Our target was a bacterial YdeI/OmpD-associated family protein.

Here is the target sequence: MASTNRRDKNGRLKRKPVEMTPDIKQALESAGLRADFDHRPPHQRNEYVAWVTRADHPDIRAKRLNQMLDELGKGGLYMRADDPASRK

And here is the starting binder, a nanobody: QLQLVESGGGLVQAGGSMRLSCAASGTISNLIMGWHRQAPGKQRELVARIISDYTGYDDSVKGRFTISRDNTKNTVYLQMNSLKVEDTAVYYCAALEVTGGGGVHINDYWGQGTQVTVSS

Predicted starting complex, target first:
């Protein structure tokens, strides 16, 4: 099935899905934004998780997590850019 | 430790209106605030949330309920109009705080709840 194919047509690794960490999951569920997150396209979901988890310091990680929650709450935003598909 | 205290609940006739208040013991301007409700025998459900100045509502209350906040009074409100018997529940105020000091912390704060009873 396509779910196990992790390479593109050139043999290069596709971008791996990044597993949701407990803090992101808790934040989404506590904020009531899990459905908003799940309705984002897979590439946005993966990038949010990757972006939060690659933060080097807890202060930066918390800031990124808060930005994600804010964008999901507002709708119409993705990484500070317009995202018409998620407009409320 | 942020403390939340709900008030304004009581008995109201169907079709009526009621305003709930949630007084916070500290600053709420940077928090995600929300109202949840739990009817007898049901799971607690999110009714409304406010993040920055953006609001979101459960479909069952859209157009009837309005969440707002006054950051200078550290108070969140739920204006409930056109009440139905189905709105009968305990209503809880909640706050979500995400901090990074000493590690990432997701802090949930809850009030004790206020009963809203809508009679036919």

All the structures and binding effects I describe were computed; none were measured.

The first step was Gly101→Val, in the binder's CDR3 loop, with residues numbered sequentially along each chain. The glycine only grazed the target's Asp59. There was reason to expect that this mutation made binding stronger, and the variant became the current lead. The valine held no lasting contact with the target, so the contacts did not explain the gain. Perhaps a branched residue limited the flexibility of this run of glycines.

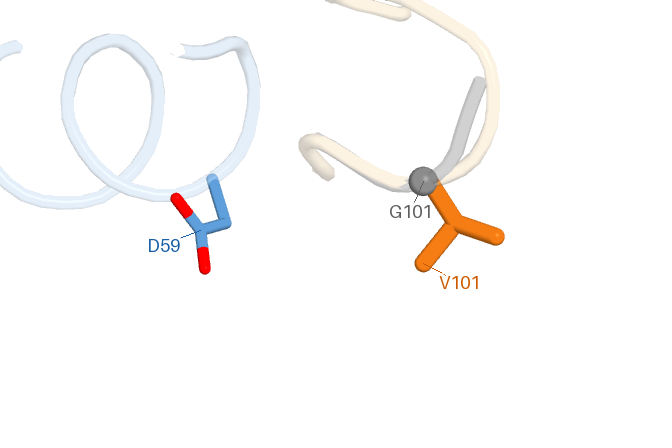
Gly101→Val beside the target's Asp59, with the old side chain in gray, the new one in orange and target residues in blue. Here and below, any dashes link polar atoms that lie close in one sampled model; the text goes by what most predictions agree on, which may be fewer bonds.

Two residues along came Gly103→Asn, where the glycine brushed the target's Pro58. The computed result was essentially unaltered binding, so the current lead stayed. The asparagine brushed Pro58 just as lightly. Its amide can give and accept hydrogen bonds, but it apparently found no partner at this edge of the interface.

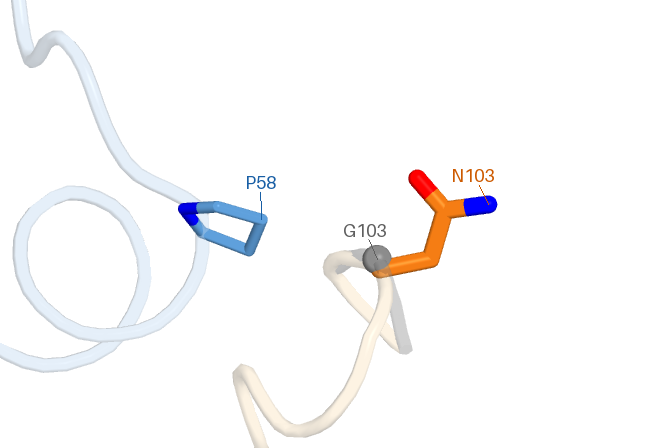
Gly103→Asn, shown with the target's Pro58.

The next step, Gly100→Arg, replaced a CDR3 glycine that lay lightly against the target's Pro58, Asp59 and Ala62. Relative to the current lead, this variant was predicted to bind far worse, and it was dropped. It could not be placed reliably on the target, so I have no new contacts to describe. My inference is that the loop passed too close to the target helix to admit a long side chain, or needed a backbone shape that glycine adopts easily.

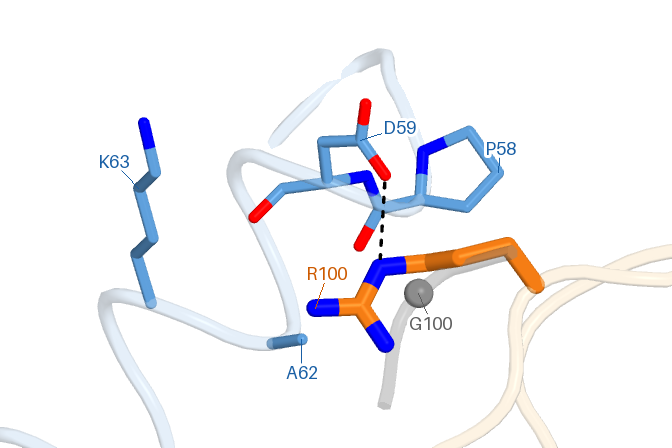
Gly100→Arg, shown with the target's Pro58, Asp59, Ala62 and Lys63.

Then came Val98→Ile, also in CDR3. The valine rested against the target's Ala62, Leu65 and Asn66, and its backbone formed a hydrogen bond with Asn66. The prediction gave reason to expect stronger binding, and Ile98 joined Val101 in the current lead. The isoleucine kept the backbone bond and the packing against Ala62 and Leu65, though not the packing against Asn66. Its extra carbon may have filled this nonpolar patch more snugly while preserving valine's branched shape.

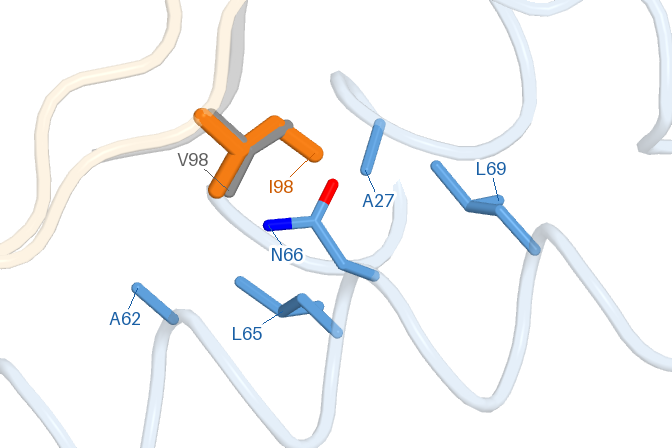
Val98→Ile among the target's Ala27, Ala62, Leu65, Asn66 and Leu69.

Gly102→Arg changed a CDR3 residue that had no persistent contact with the target. Here the computation gave weaker binding, and the glycine was retained. The arginine found no steady partner either, so the contacts left the loss unexplained. The loop may simply have turned more comfortably with glycine.

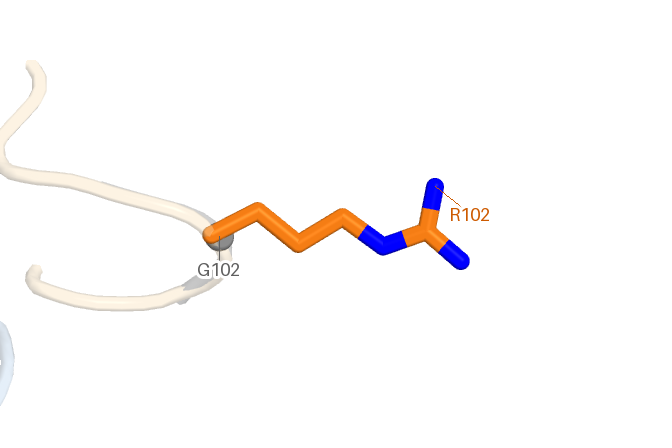
Gly102→Arg, with no target residue near enough to be drawn.

The following step moved to CDR2 with Tyr54→Arg. The tyrosine lay against the target's Lys74 and formed a hydrogen bond with it. Compared with the current lead, the variant was expected to bind worse, and it was set aside. The arginine packed against the target's Asp70 and made a salt bridge to it, but also brought positive charge close to Lys74. Elsewhere, the binder's Ile98 gained packing against the target's Asn66, while its Ile32 lost the target's Ala31 and its Ser52 lost a hydrogen bond to Asp70. Repulsion and lost contacts plausibly outweighed the new bridge.

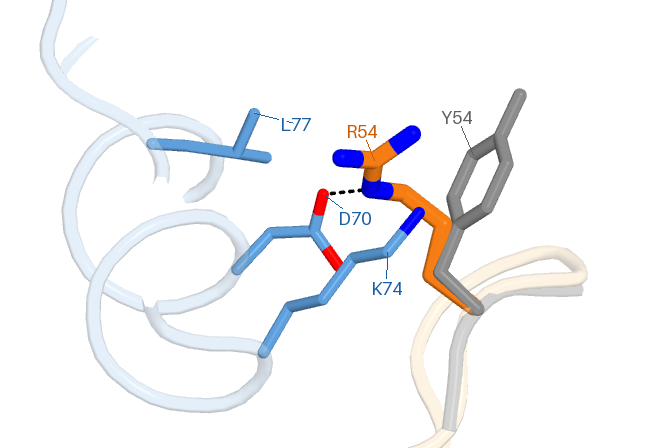
Tyr54→Arg with the target's Asp70, Lys74 and Leu77, the old binder overlaid on the new pose.

Back in CDR3, Ile106→Leu altered a side chain that sat against the target's Asp23, Gln26 and Ala27. There was reason to expect weaker binding from this mutation, so isoleucine stayed. Leucine touched the same residues, but the binder's Leu96 came away from the target's Ala31, and its Asp108 lost a hydrogen bond to the target's Ser30. The binder's Arg49 did gain a hydrogen bond to the backbone of Ala31. Moving the branch point seems to have disturbed how the neighboring residues met this helix.

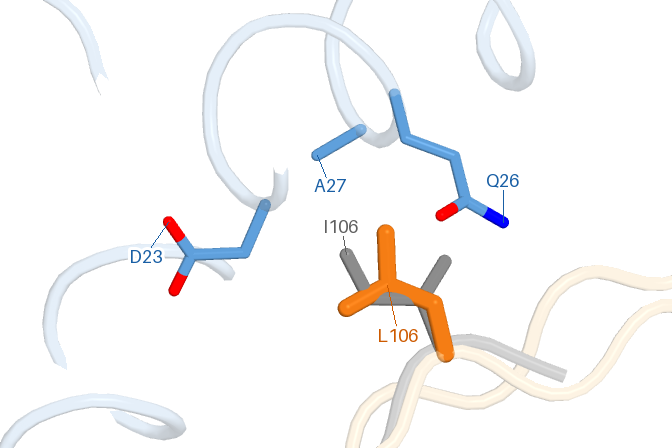
Ile106→Leu, shown with the target's Asp23, Gln26 and Ala27.

Next was Thr99→Tyr, at a CDR3 position that only skimmed the target's Ala62. Computed binding was about the same, and the mutation was not carried forward. The tyrosine also just skimmed Ala62, which suggests that its large ring had room but little to lie against.

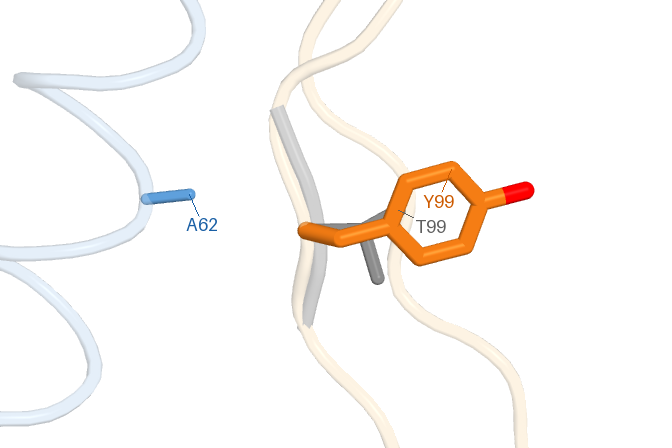
Thr99→Tyr beside the target's Ala62.

Ile51→Leu changed a CDR2 residue that leaned on the target's Leu33 and Asp70. Relative to the current lead, the variant was predicted to bind worse and was discarded. Leucine kept the contact with Asp70 but lost Leu33, and the hydrogen bond from the binder's Ser52 to Asp70 disappeared too. The two side chains are equal in size and similarly hydrophobic, so shape was the likely difference.

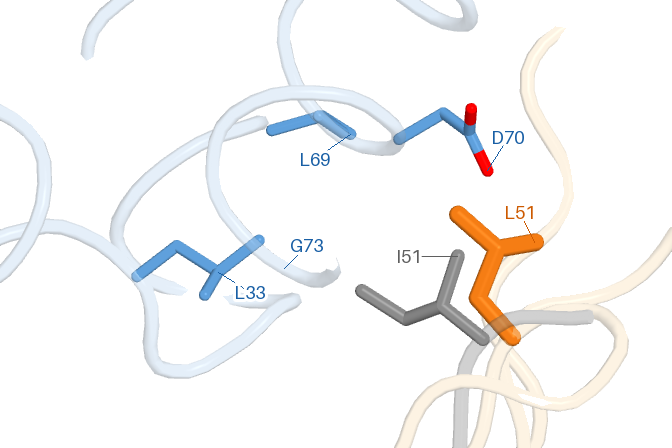
Ile51→Leu among the target's Leu33, Leu69, Asp70 and Gly73.

Arg49→Glu then reversed a charge in CDR2. The arginine packed against the target's Leu33, with its positive charge near the target's Lys88. There were grounds to expect far weaker binding, and the current lead stood. No dependable bound arrangement emerged for the variant. You might have thought an acid would suit a nearby lysine, but the target's Asp36 was also in the neighborhood and had formed a salt bridge with Arg49 in the starting design. Glutamate may have been repelled there while giving up the arginine's packing.

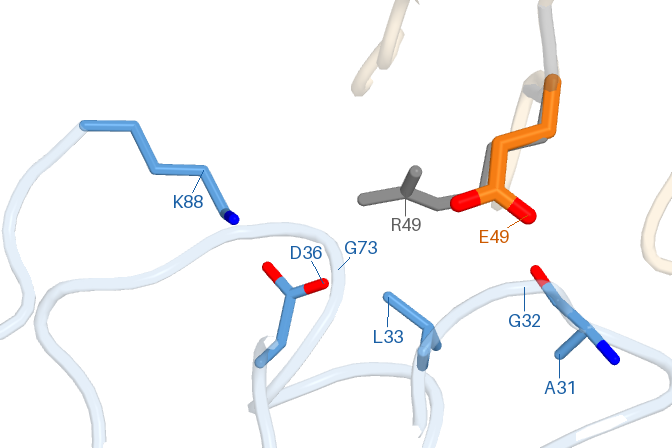
Arg49→Glu overlaid on the earlier design's pose, with target residues including Gly32, Leu33, Asp36 and Lys88.

With Tyr54→Leu, a purely nonpolar side chain replaced the tyrosine that packed against and hydrogen-bonded to the target's Lys74. The computed outcome was far weaker binding, so tyrosine remained. Leucine settled against the target's Asp70 instead. The binder's Ile32, Leu46 and Ser52 lost their respective contacts with the target's Ala31, Gly32 and Asp70, although its Ile98 gained packing against the target's Asn66. A side chain unable to form hydrogen bonds probably suited this charged surface poorly, and the binder appears to have shifted.

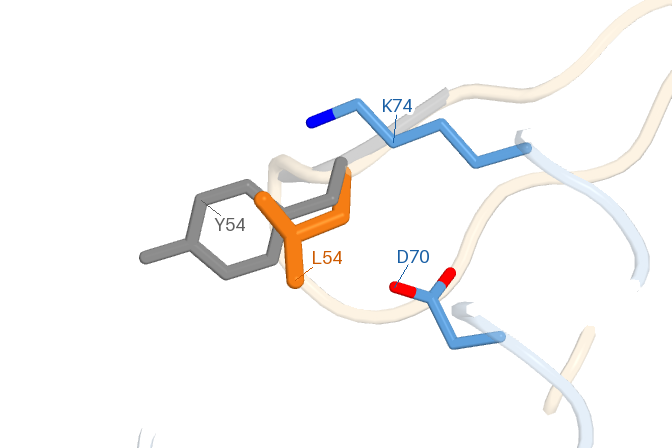
Tyr54→Leu with the target's Asp70 and Lys74, the old binder overlaid on the new pose.

In CDR1, Leu31→Ile changed a residue with no stable hold on the target. Against the current lead, this variant was modelled as binding less well, and it was not kept. Isoleucine made no stable contact either, so the contacts offered no explanation. One possibility is an effect on the shape of the loop that carried the binder's Ile32 to the target's Ala31 and Leu69.

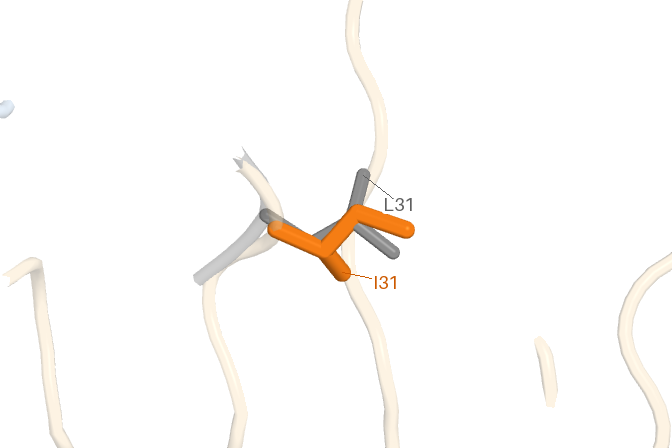
Leu31→Ile, with no target residue close enough to appear.

Arg49→Asp put a short acid in place of the arginine that lay against the target's Leu33 and near its Lys88. There was reason to expect that this made binding far weaker, and arginine was retained. As with glutamate, the modelling found no trustworthy placement. Both acids fared badly despite their different lengths, which points to the negative charge, the loss of arginine's reach, or both.

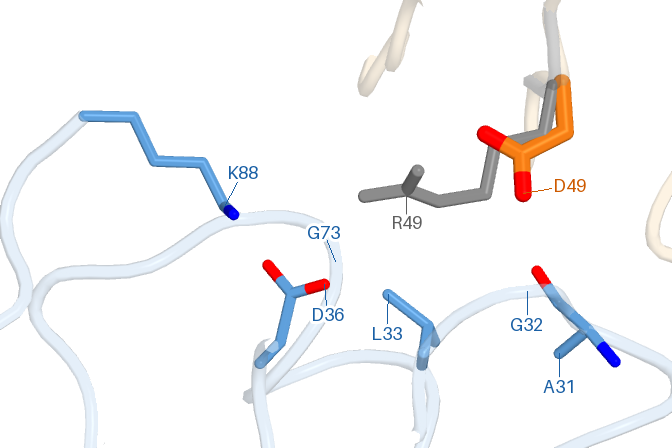
Arg49→Asp overlaid on the earlier design's pose, with target residues including Gly32, Leu33, Asp36 and Lys88.

Tyr54→Asn exchanged the ring, with its packing and hydrogen bond to the target's Lys74, for a small amide. Binding was computed to be about unchanged, and the current lead kept its tyrosine. Asparagine nestled against the target's Gly73 and Lys74 and formed a hydrogen bond with its Asp70, while the binder's Ser52 lost its own bond to that aspartate. A neutral, polar residue that stayed against Lys74 could apparently stand in for the ring.

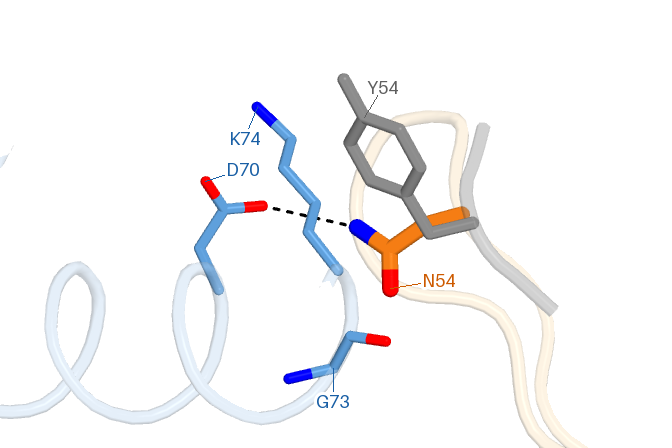
Tyr54→Asn, shown with the target's Asp70, Gly73 and Lys74.

Then came Ser52→Arg, at the CDR2 serine that hydrogen-bonded to the target's Asp70. Relative to the current lead, this variant was predicted to bind better, and it took over, now carrying Arg52, Ile98 and Val101. The arginine formed a salt bridge with Asp70. The binder's Arg49 also gained a hydrogen bond to the backbone of the target's Gly32, while its Tyr54 lost the hydrogen bond to the target's Lys74. The likely benefit was a charge pair made from a position that already faced the aspartate, leaving the tyrosine free to pack.

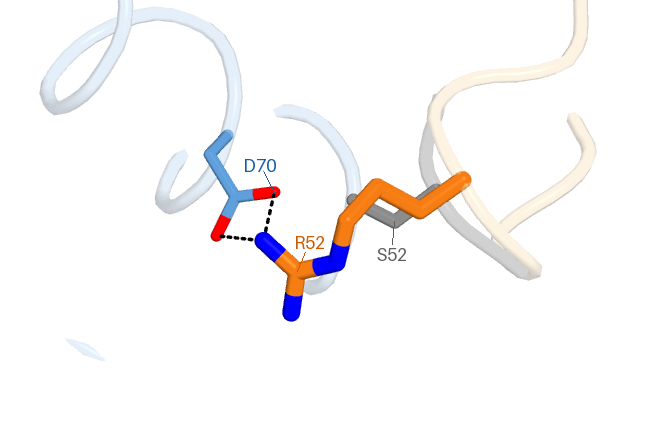
Ser52→Arg beside the target's Asp70.

On that background, Gly103→Val changed the CDR3 glycine that grazed the target's Pro58. There was reason to expect neither stronger nor weaker binding, so glycine stayed. Valine made no more than glancing contact with Pro58. Since asparagine had behaved likewise, this position seemed too peripheral for either a polar or a nonpolar side chain to matter.

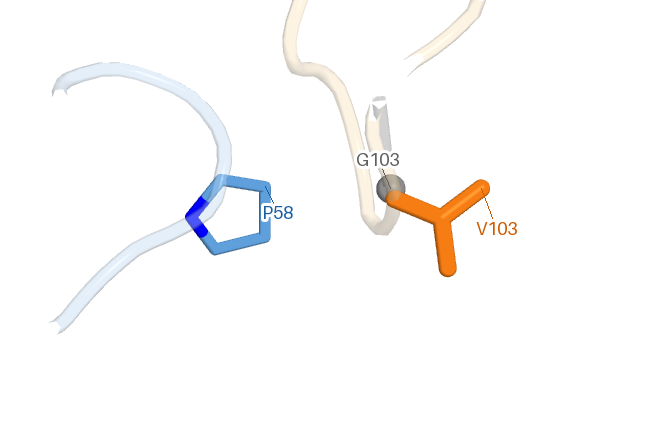
Gly103→Val, shown with the target's Pro58.

Tyr54→Lys replaced a tyrosine that by now rested on the target's Gly73 and Lys74. The computation gave far weaker binding, and the mutation was rejected. The new lysine packed against the target's Asp70 and Lys74 and made a salt bridge with Asp70, while the binder's Arg49 lost its bond to the backbone of the target's Gly32. As with arginine here, a salt bridge was not enough. Another positive charge was plausibly unwelcome near the target's Lys74 and the binder's own Arg52.

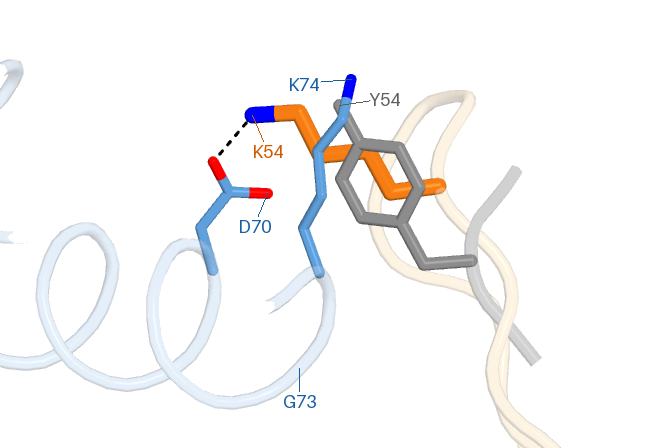
Tyr54→Lys, shown with the target's Asp70, Gly73 and Lys74.

Tyr54→Asn then came up again, this time with Arg52 present and the tyrosine lying against the target's Gly73 and Lys74. Relative to the current lead, the variant was expected to bind about the same, and it was not adopted. Asparagine hydrogen-bonded to the target's Asp70 and stayed against Lys74, though not Gly73, and the binder's Ile98 gained packing against the target's Asn66. The new interactions seem to have roughly made up for the missing ring.

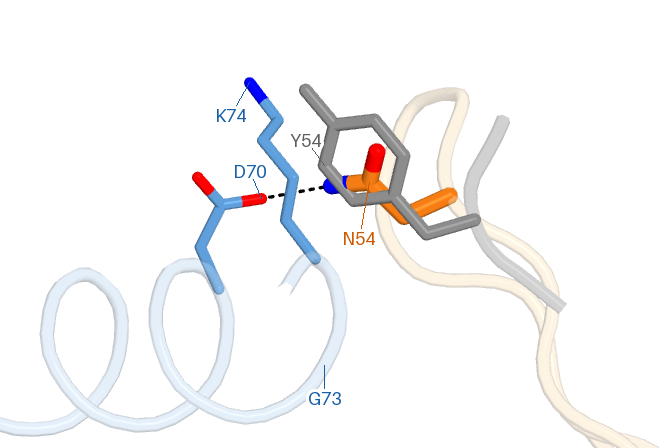
Tyr54→Asn beside the target's Asp70, Gly73 and Lys74.

The best design overall therefore carried Ser52→Arg, Val98→Ile and Gly101→Val. It was predicted to bind far better than the starting nanobody, and its interface was modelled with confidence.

Here is its sequence: QLQLVESGGGLVQAGGSMRLSCAASGTISNLIMGWHRQAPGKQRELVARIIRDYTGYDDSVKGRFTISRDNTKNTVYLQMNSLKVEDTAVYYCAALEITGVGGVHINDYWGQGTQVTVSS

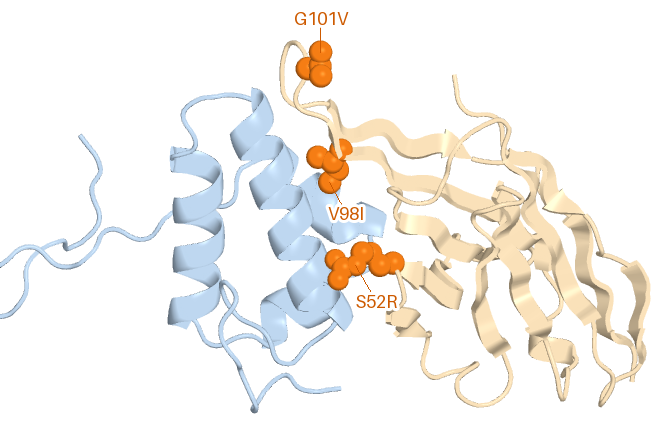
The whole final complex, with the target in pale blue, the binder in pale orange and the side chains that differ from the start as orange spheres.

So what did this target want from a binder? Along its helices, the predictions favored nonpolar side chains of particular shapes. Isoleucine was preferred to valine at binder position 98, against the target's Ala62 and Leu65. It was also preferred to leucine at position 51, against the target's Leu33 and Asp70, and at position 106, against its Asp23, Gln26 and Ala27. The binder's Ile32, Leu46, Leu96 and Val104 supplied further packing, and its Asp108 hydrogen-bonded to the target's Ser30, although none of these was varied.

Charge had to be placed with equal care. The predictions favored arginine at binder position 52, paired with the target's Asp70, and at position 49, against its Gly32 and Leu33. At position 54 they favored a neutral residue capable of hydrogen bonding, tyrosine or asparagine, against the target's Lys74. In the binder's CDR3 they favored Val101 and Gly100, whose backbone ended up hydrogen-bonded to that of the target's Asp59, while positions 99 and 103 tolerated what was tried. They argued against isoleucine at binder position 31 and arginine at 54 or 102, and most strongly against an acid at 49, leucine or lysine at 54, and arginine at 100.